Nanobody variants against an ASCH domain-containing protein

Target, an ASCH domain-containing protein: MIYKAISLKQPWANLVASGKKAIETRKWKTNYRGDLVICSSKKPDIHPAGYALCIAELYHIEPMKKNHERHACIKVYPGAYSWFLKNIRPISPIIPVKGQLGIFDLKL

Starting nanobody, numbered sequentially along the chain: QLQLVETGGGLVKPGGSLRLSCVVSGFDIRIYAMAWVRQAPGKELEWVSDIFSLFGETYYADSVKGRFTISTDNAKNTLYLQMSSLKPEDTAVYYCARATRLRPPKYDYWGQGTQVTVSS

This is the structural model for those sequences.
Amino acid sequence: MIYKAISLKQPWANLVASGKKAIETRKWKTNYRGDLVICSSKKPDIHPAGYALCIAELYHIEPMKKNHERHACIKVYPGAYSWFLKNIRPISPIIPVKGQLGIFDLKL
Amino acid sequence: QLQLVETGGGLVKPGGSLRLSCVVSGFDIRIYAMAWVRQAPGKELEWVSDIFSLFGETYYADSVKGRFTISTDNAKNTLYLQMSSLKPEDTAVYYCARATRLRPPKYDYWGQGTQVTVSS
């Protein structure tokens, strides 16, 4: 099965998997909407690093606002876009993967 | 501002039980691996057990498997070690620690430790 995926550094990837971080932030946007596999980057080496952790639905993107900070788990910064995630589904057991920049294709 | 505080150590007879607690402040124990590590007198640090509650992962050293149970109470941000069938060789200072890597383990924050003494 081939999925669209993105990589996050820890501990942010764990925060998405836990449901605490419902907003990812990037300085770029995409027209893609749908499922994203959330992967943890190899660096920093904070467990689990280099794994597919969960699947989230990307349903909306807009410029980041101050009131997004709680669910983004980060203060607003210049040029930021808020990527809204829902329907977090764990991958159990978690799967070792090699991540890439941006949105990439991942065979699980 | 990160703080790990162990309690529950003491003197216990062989075959007895103790429960160690580690109260954590400054981070959510769900999103990091947490470990118990012990040091017996004159010996090196020995990993005992670790848990990553977010991913349902628990592991034990062979020397304690079947006798010790690691757990968390996430609402209290507290890590536990339930110790049963205690032996004199379990005598040690027990530390709670936050792990960044599990294999091999790497720890970035430690508690001050609690003494467990198993003796007649």

All structures and binding outcomes below were predicted by computation, and none was measured.

The first design, T100L in CDR3, was about as good a predicted binder as the starting sequence. The binder's T100 had made a backbone-to-backbone hydrogen bond with target H47. Leucine kept that bond and added a contact with target I46, while elsewhere the binder's F55 lost touch with target N14. With no net gain, the start remained the parent sequence, the running best on which the next design was built.

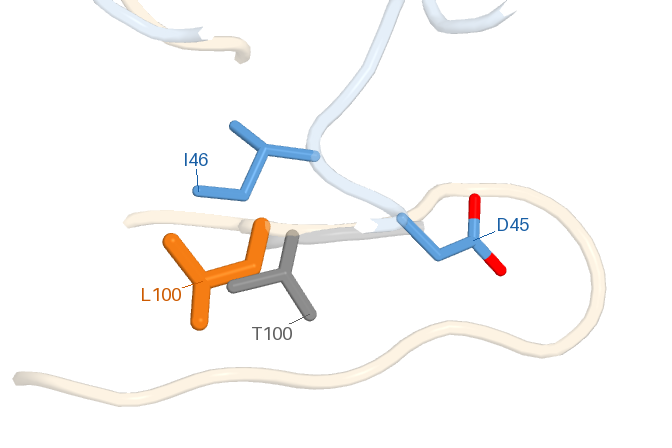
T100L beside target D45 and I46, with the old side chain in gray, the new one in orange and target residues in blue. Throughout, dashed lines are the polar contacts of just the one model drawn; a bond that most other predictions lack is treated as absent in the text.

R30W/L54D gave a far poorer predicted binder. In the parent, R30 in CDR1 only grazed target S18, whereas L54 in CDR2 lay against the helical target residues N14, A17 and S18. The variant could not be placed reliably on the target. Burying a charged aspartate against that helix was a plausible cause, but the bulky tryptophan could also have contributed. Neither mutation was kept.

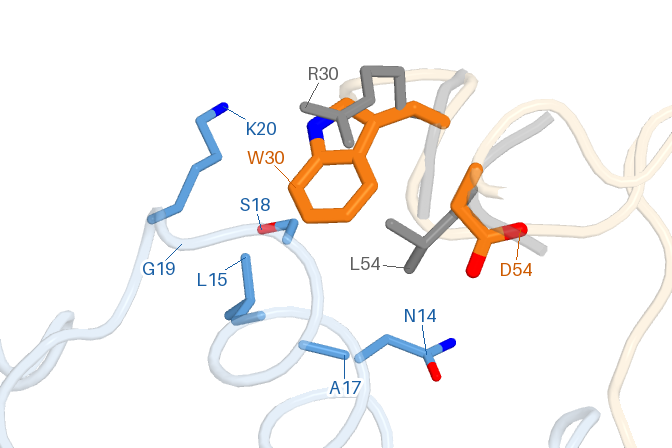
R30W/L54D laid onto the parent's pose, near target N14, A17, S18 and K20.

The CDR3 pair T100H/L102S was also a much poorer predicted binder and was dropped. Both binder positions had engaged target H47, T100 through its backbone and L102 by resting against it. No dependable binding arrangement emerged for the variant. Serine may have been too small to cover the target's histidine, or the new ring at 100 may have fitted badly; this design could not separate the two.

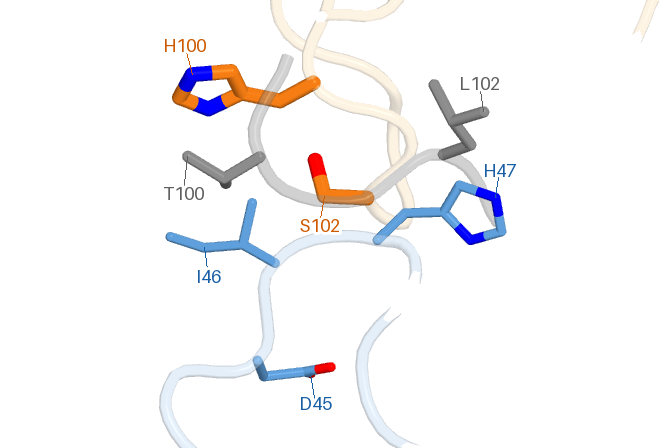
T100H/L102S with target D45, I46 and H47.

F55V/T100L produced a better predicted binder and became the parent sequence. F55 in CDR2 had reached target N14, A17, P48, L53 and I94, whereas valine only brushed I94. The binder's L100 preserved the backbone bond to target H47. Since T100L alone had changed little, the gain pointed to F55V, at least alongside L100. The lost contacts did not explain it, though the phenyl ring may have been too bulky for the surrounding loop to settle well.

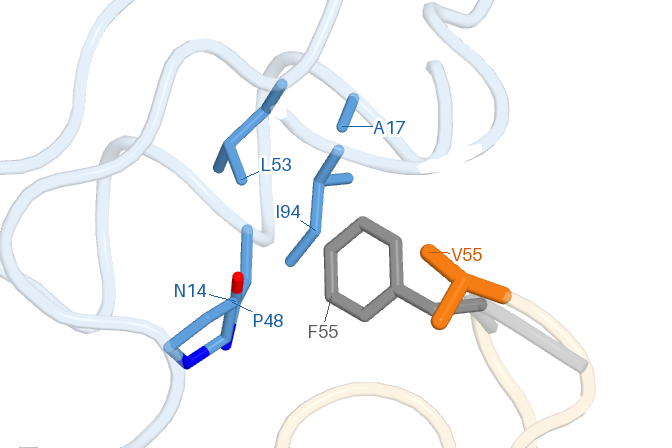
F55V among target N14, A17, P48, L53 and I94.

With V55L, the nanobody became a better predicted binder again, and the mutation was carried forward. Where valine had scarcely reached target I94, the longer leucine packed against it. Taken with the earlier phenylalanine, this suggested that position 55 suited a medium-sized aliphatic side chain, long enough to meet the target's isoleucine without the bulk of a ring. The parent sequence now held L55 and L100.

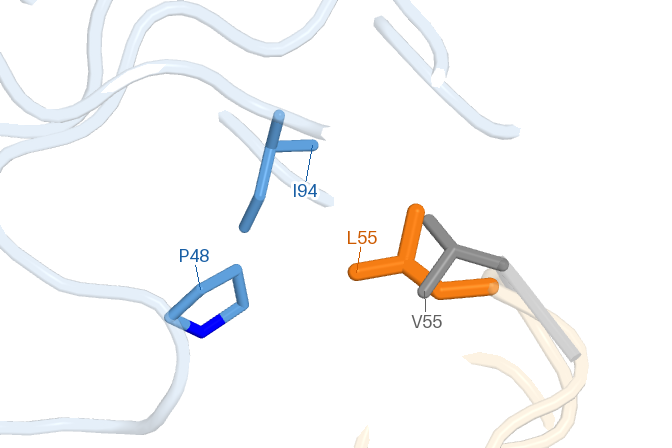
V55L next to target P48 and I94.

L100D made a far poorer predicted binder. In the current parent, L100 leaned on target I46 while its backbone bonded to target H47; with aspartate, the position of the nanobody became uncertain. Aspartate could in principle make the same backbone bond, so the likelier problem was a negative charge placed beside the nonpolar I46 and near the target's acidic D45. Leucine was retained.

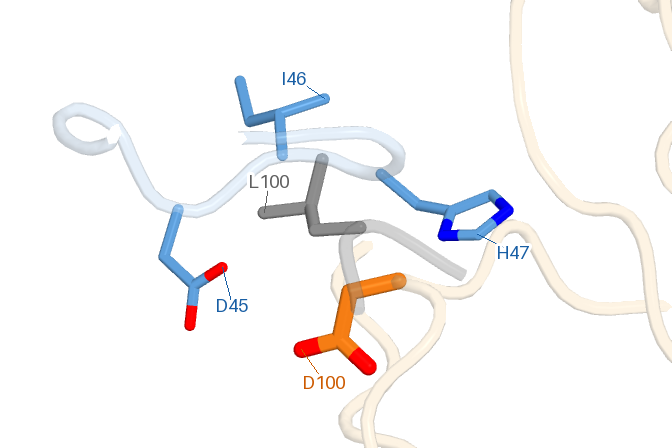
L100D superimposed on the parent's pose, with target D45, I46 and H47.

L102N left predicted binding essentially unchanged. The binder's L102 had rested against target H47, but asparagine found no stable partner, and the neighboring binder residue R101 stopped packing against target D45. That these losses cost so little suggested that the leucine's contact with H47 was dispensable, at least with asparagine in its place. The parent sequence kept L102.

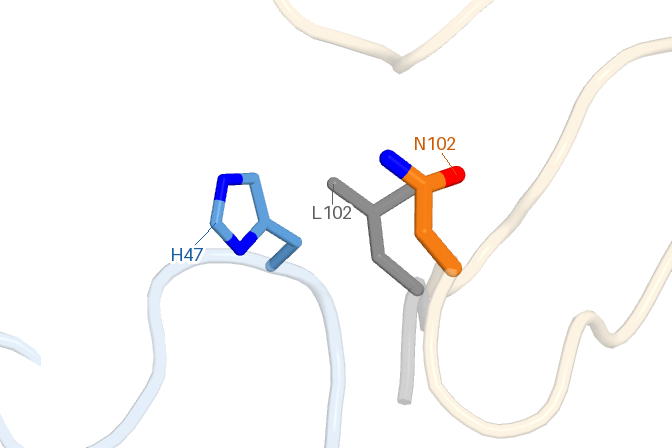
L102N beside target H47.

A much poorer predicted binder came from I31F/R103N. I31 in CDR1 had nestled against target N14 and L15 and hydrogen-bonded to N14 through its backbone, while R103 in CDR3 had no consistent contact with the target. The variant had no well-defined placement and was set aside. Crowding of the target helix by phenylalanine seemed the more direct explanation, but an indirect role for R103 in shaping CDR3 could not be excluded.

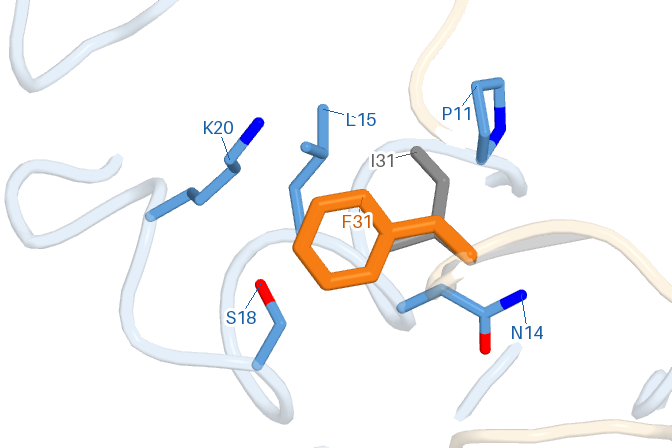
I31F laid onto the parent's pose, among target P11, N14, L15, S18 and K20.

The single mutation L54N yielded a far poorer predicted binder and was not kept. The binder's L54 had covered target N14, A17 and S18. With asparagine, the nanobody adopted a different pose, in which residue 54 met target P48 instead. Asparagine is close to leucine in size but polar, so the result implied that a nonpolar side chain helped hold CDR2 on the helix. This was consistent with the earlier design containing L54D.

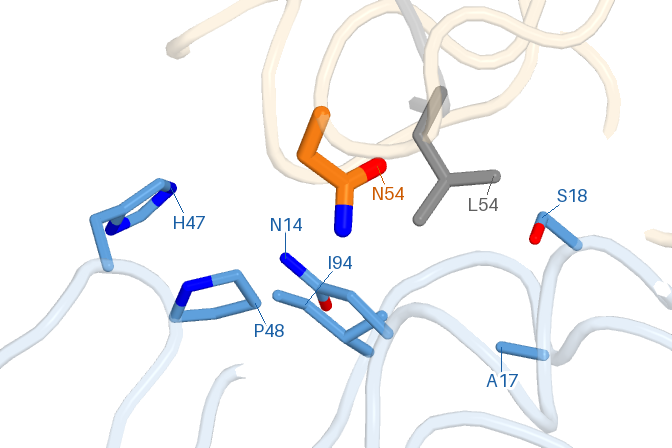
L54N with target N14, A17, S18, H47, P48 and I94.

F52N, also in CDR2, was a much poorer predicted binder than the parent. The binder's F52 had lain against target H47 and P48, and without it the complex could not be modelled with confidence. Histidine and proline both offer ring surfaces that pair well with an aromatic side chain, and a small polar amide probably could not replace that packing. F52 stayed.

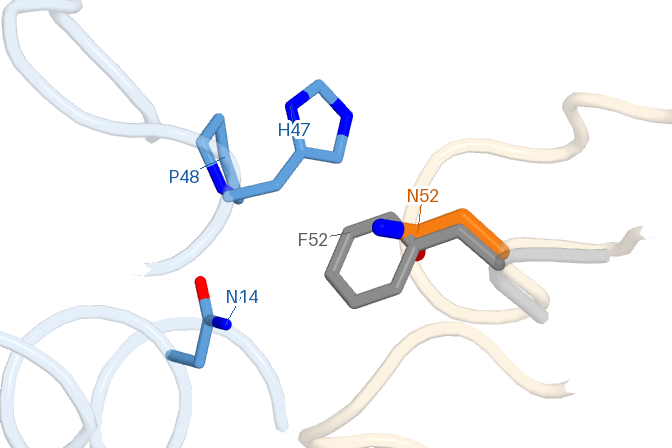
F52N near target N14, H47 and P48.

L100I resulted in a poorer predicted binder, though the drop was smaller than with aspartate. Isoleucine kept both the contact with target I46 and the backbone hydrogen bond to target H47, so the contacts did not account for the difference. Its branch sits closer to the backbone than leucine's, which may have made for a less comfortable fit, although the similarly branched but smaller threonine had been tolerated at the start. The parent was unchanged.

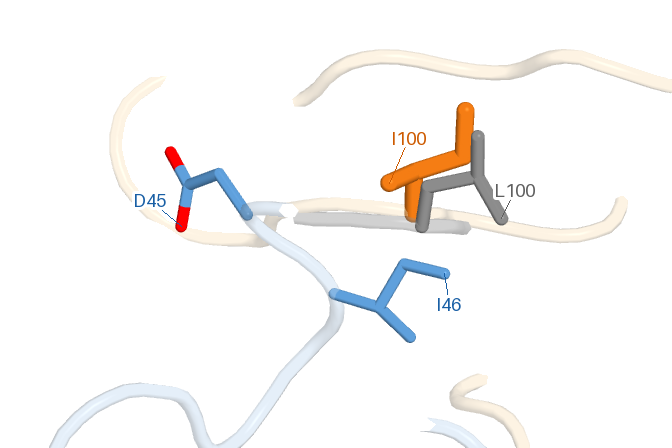
L100I alongside target D45 and I46.

The L102G design was a far poorer predicted binder and was discarded. It removed the binder side chain that had touched target H47, and no reliable pose was found. Loss of that contact alone was an unlikely explanation, because L102N had given it up at little cost. Glycine allows much more backbone freedom, so it may have loosened the stretch of CDR3 that presented residues 100 and 101 to the target.

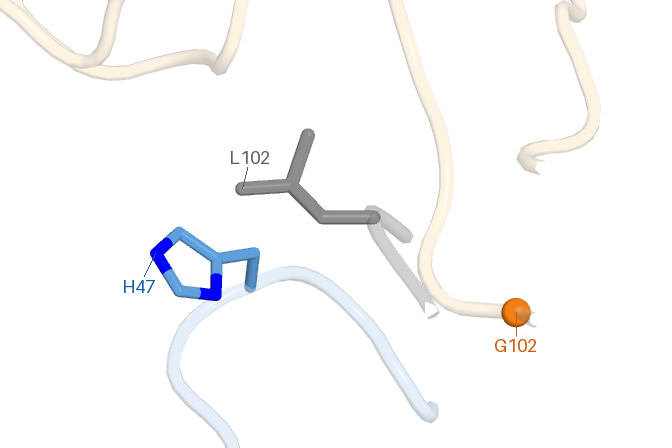
L102G superimposed on the parent's pose, beside target H47.

R101Y likewise made the nanobody a much poorer predicted binder. In the parent, R101 of CDR3 lay against target D45 and formed a salt bridge with it, whereas the tyrosine variant had no convincing position on the target. Tyrosine is large and can form hydrogen bonds, but it lacks arginine's positive charge and flexible reach, which this acidic spot appeared to favor. Arginine was kept.

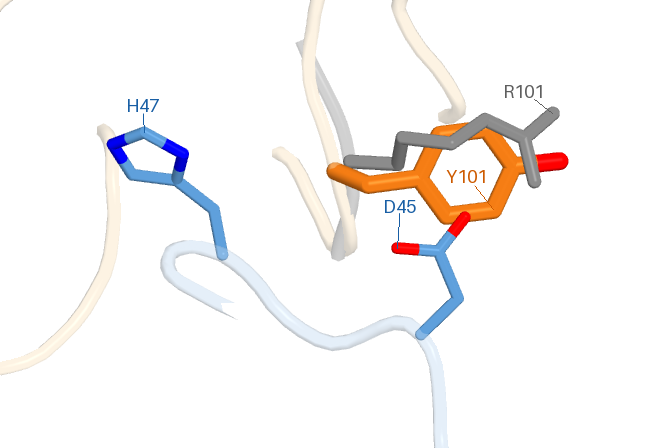
R101Y with target D45 and H47.

For F52D, the outcome was a far poorer predicted binder. The ring that had met target H47 and P48 was removed, and the prediction no longer settled on a trustworthy complex. Neutral asparagine had fared badly here too, which suggested that losing the large nonpolar surface was enough to do the damage, whatever the charge added. The parent sequence retained F52.

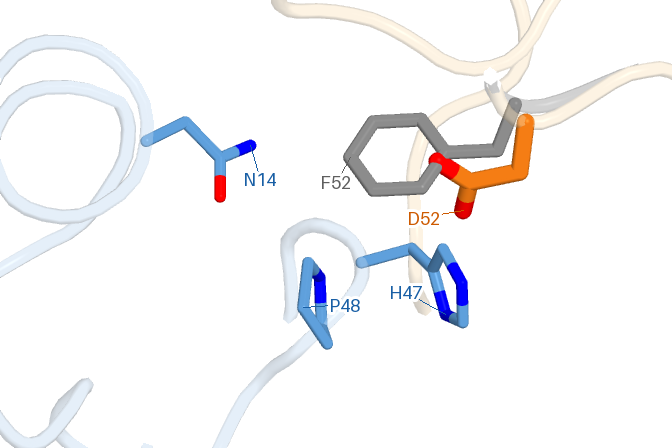
F52D laid onto the parent's pose, near target N14, H47 and P48.

R30Q in CDR1 gave a better predicted binder and was adopted into the parent sequence. In the preceding parent, R30 had pressed against target S18 and hydrogen-bonded to its backbone. Glutamine made only glancing contact with target S18 and K20, so closer packing did not explain the gain. One possibility was that removing a positive charge eased repulsion from K20, the salt-bridge partner of the binder's D28.

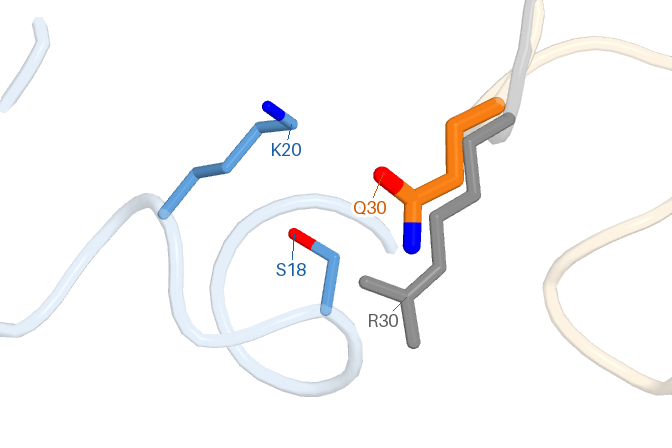
R30Q next to target S18 and K20.

Compared with that new parent, L100G was a much poorer predicted binder and was not retained. The binder's L100 had combined packing against target I46 with the backbone bond to target H47, and the glycine variant could not be positioned with any certainty. Because threonine had served about as well as leucine without that packing, added flexibility around the backbone bond seemed at least as likely a cause as the missing contact.

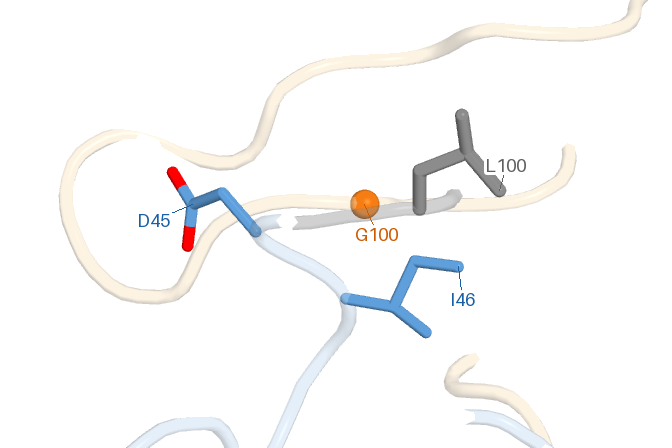
L100G beside target D45 and I46.

Y32G/F52L was a far poorer predicted binder, and the parent sequence stood. Y32 in CDR1 had lain against target P11 and I46, and F52 in CDR2 against target H47 and P48. With both aromatic rings gone, the binding mode was unresolved. Either loss could have been responsible, so this design did not establish whether leucine alone could serve at position 52.

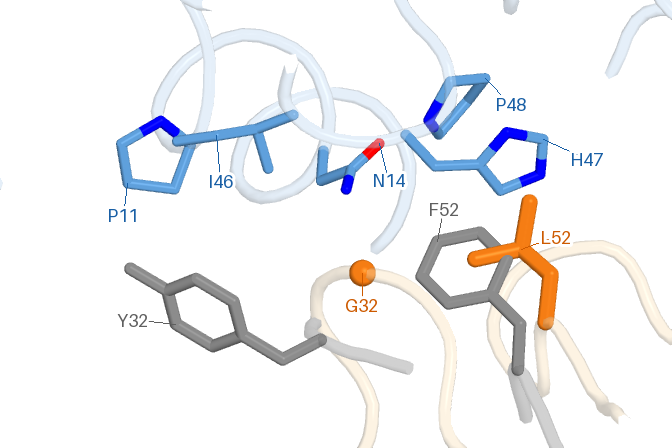
Y32G/F52L among target P11, N14, I46, H47 and P48.

The best design overall was R30Q/F55L/T100L relative to the start. It was a far better predicted binder than the starting nanobody, and its interface was modelled with confidence.

Final sequence: QLQLVETGGGLVKPGGSLRLSCVVSGFDIQIYAMAWVRQAPGKELEWVSDIFSLLGETYYADSVKGRFTISTDNAKNTLYLQMSSLKPEDTAVYYCARALRLRPPKYDYWGQGTQVTVSS

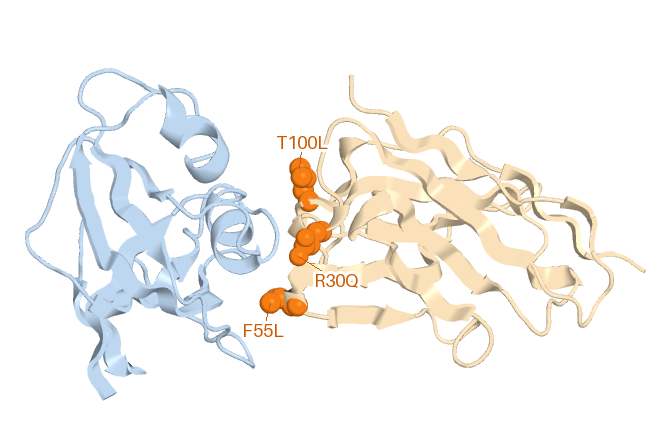
The whole final complex, with the target in pale blue, the binder in pale orange and the side chains of R30Q/F55L/T100L as orange spheres.

The predictions favored a binder that held both the target loop from D45 to P48 and the helical patch from N14 to S18. On the loop, they favored an aromatic F52 against target H47 and P48, a positively charged R101 paired with target D45, and a backbone hydrogen bond from binder position 100 to target H47. Leucine suited position 100, threonine was comparable in the starting sequence, and isoleucine was poorer. Binder position 102 accepted leucine or asparagine. The binder's Y32 covered target P11 and I46, and its E57 hydrogen-bonded to target H47, though neither was tested alone.

Around the helix, the predictions favored a nonpolar L54 against target N14, A17 and S18, a medium-sized aliphatic residue at 55 reaching target I94, and glutamine over arginine at 30. The best design also retained I31 against target N14 and L15, and the salt bridge from D28 to target K20, although their separate contributions were not isolated.

The changes to avoid, by these predictions, were small polar or acidic residues at binder positions 52 and 54, aspartate at 100, glycine at 100 or 102, and tyrosine in place of the charged R101. At positions 30 and 55, the preferred side chains touched the target less than the starting ones had, suggesting that suitable size and charge mattered more there than the extent of contact.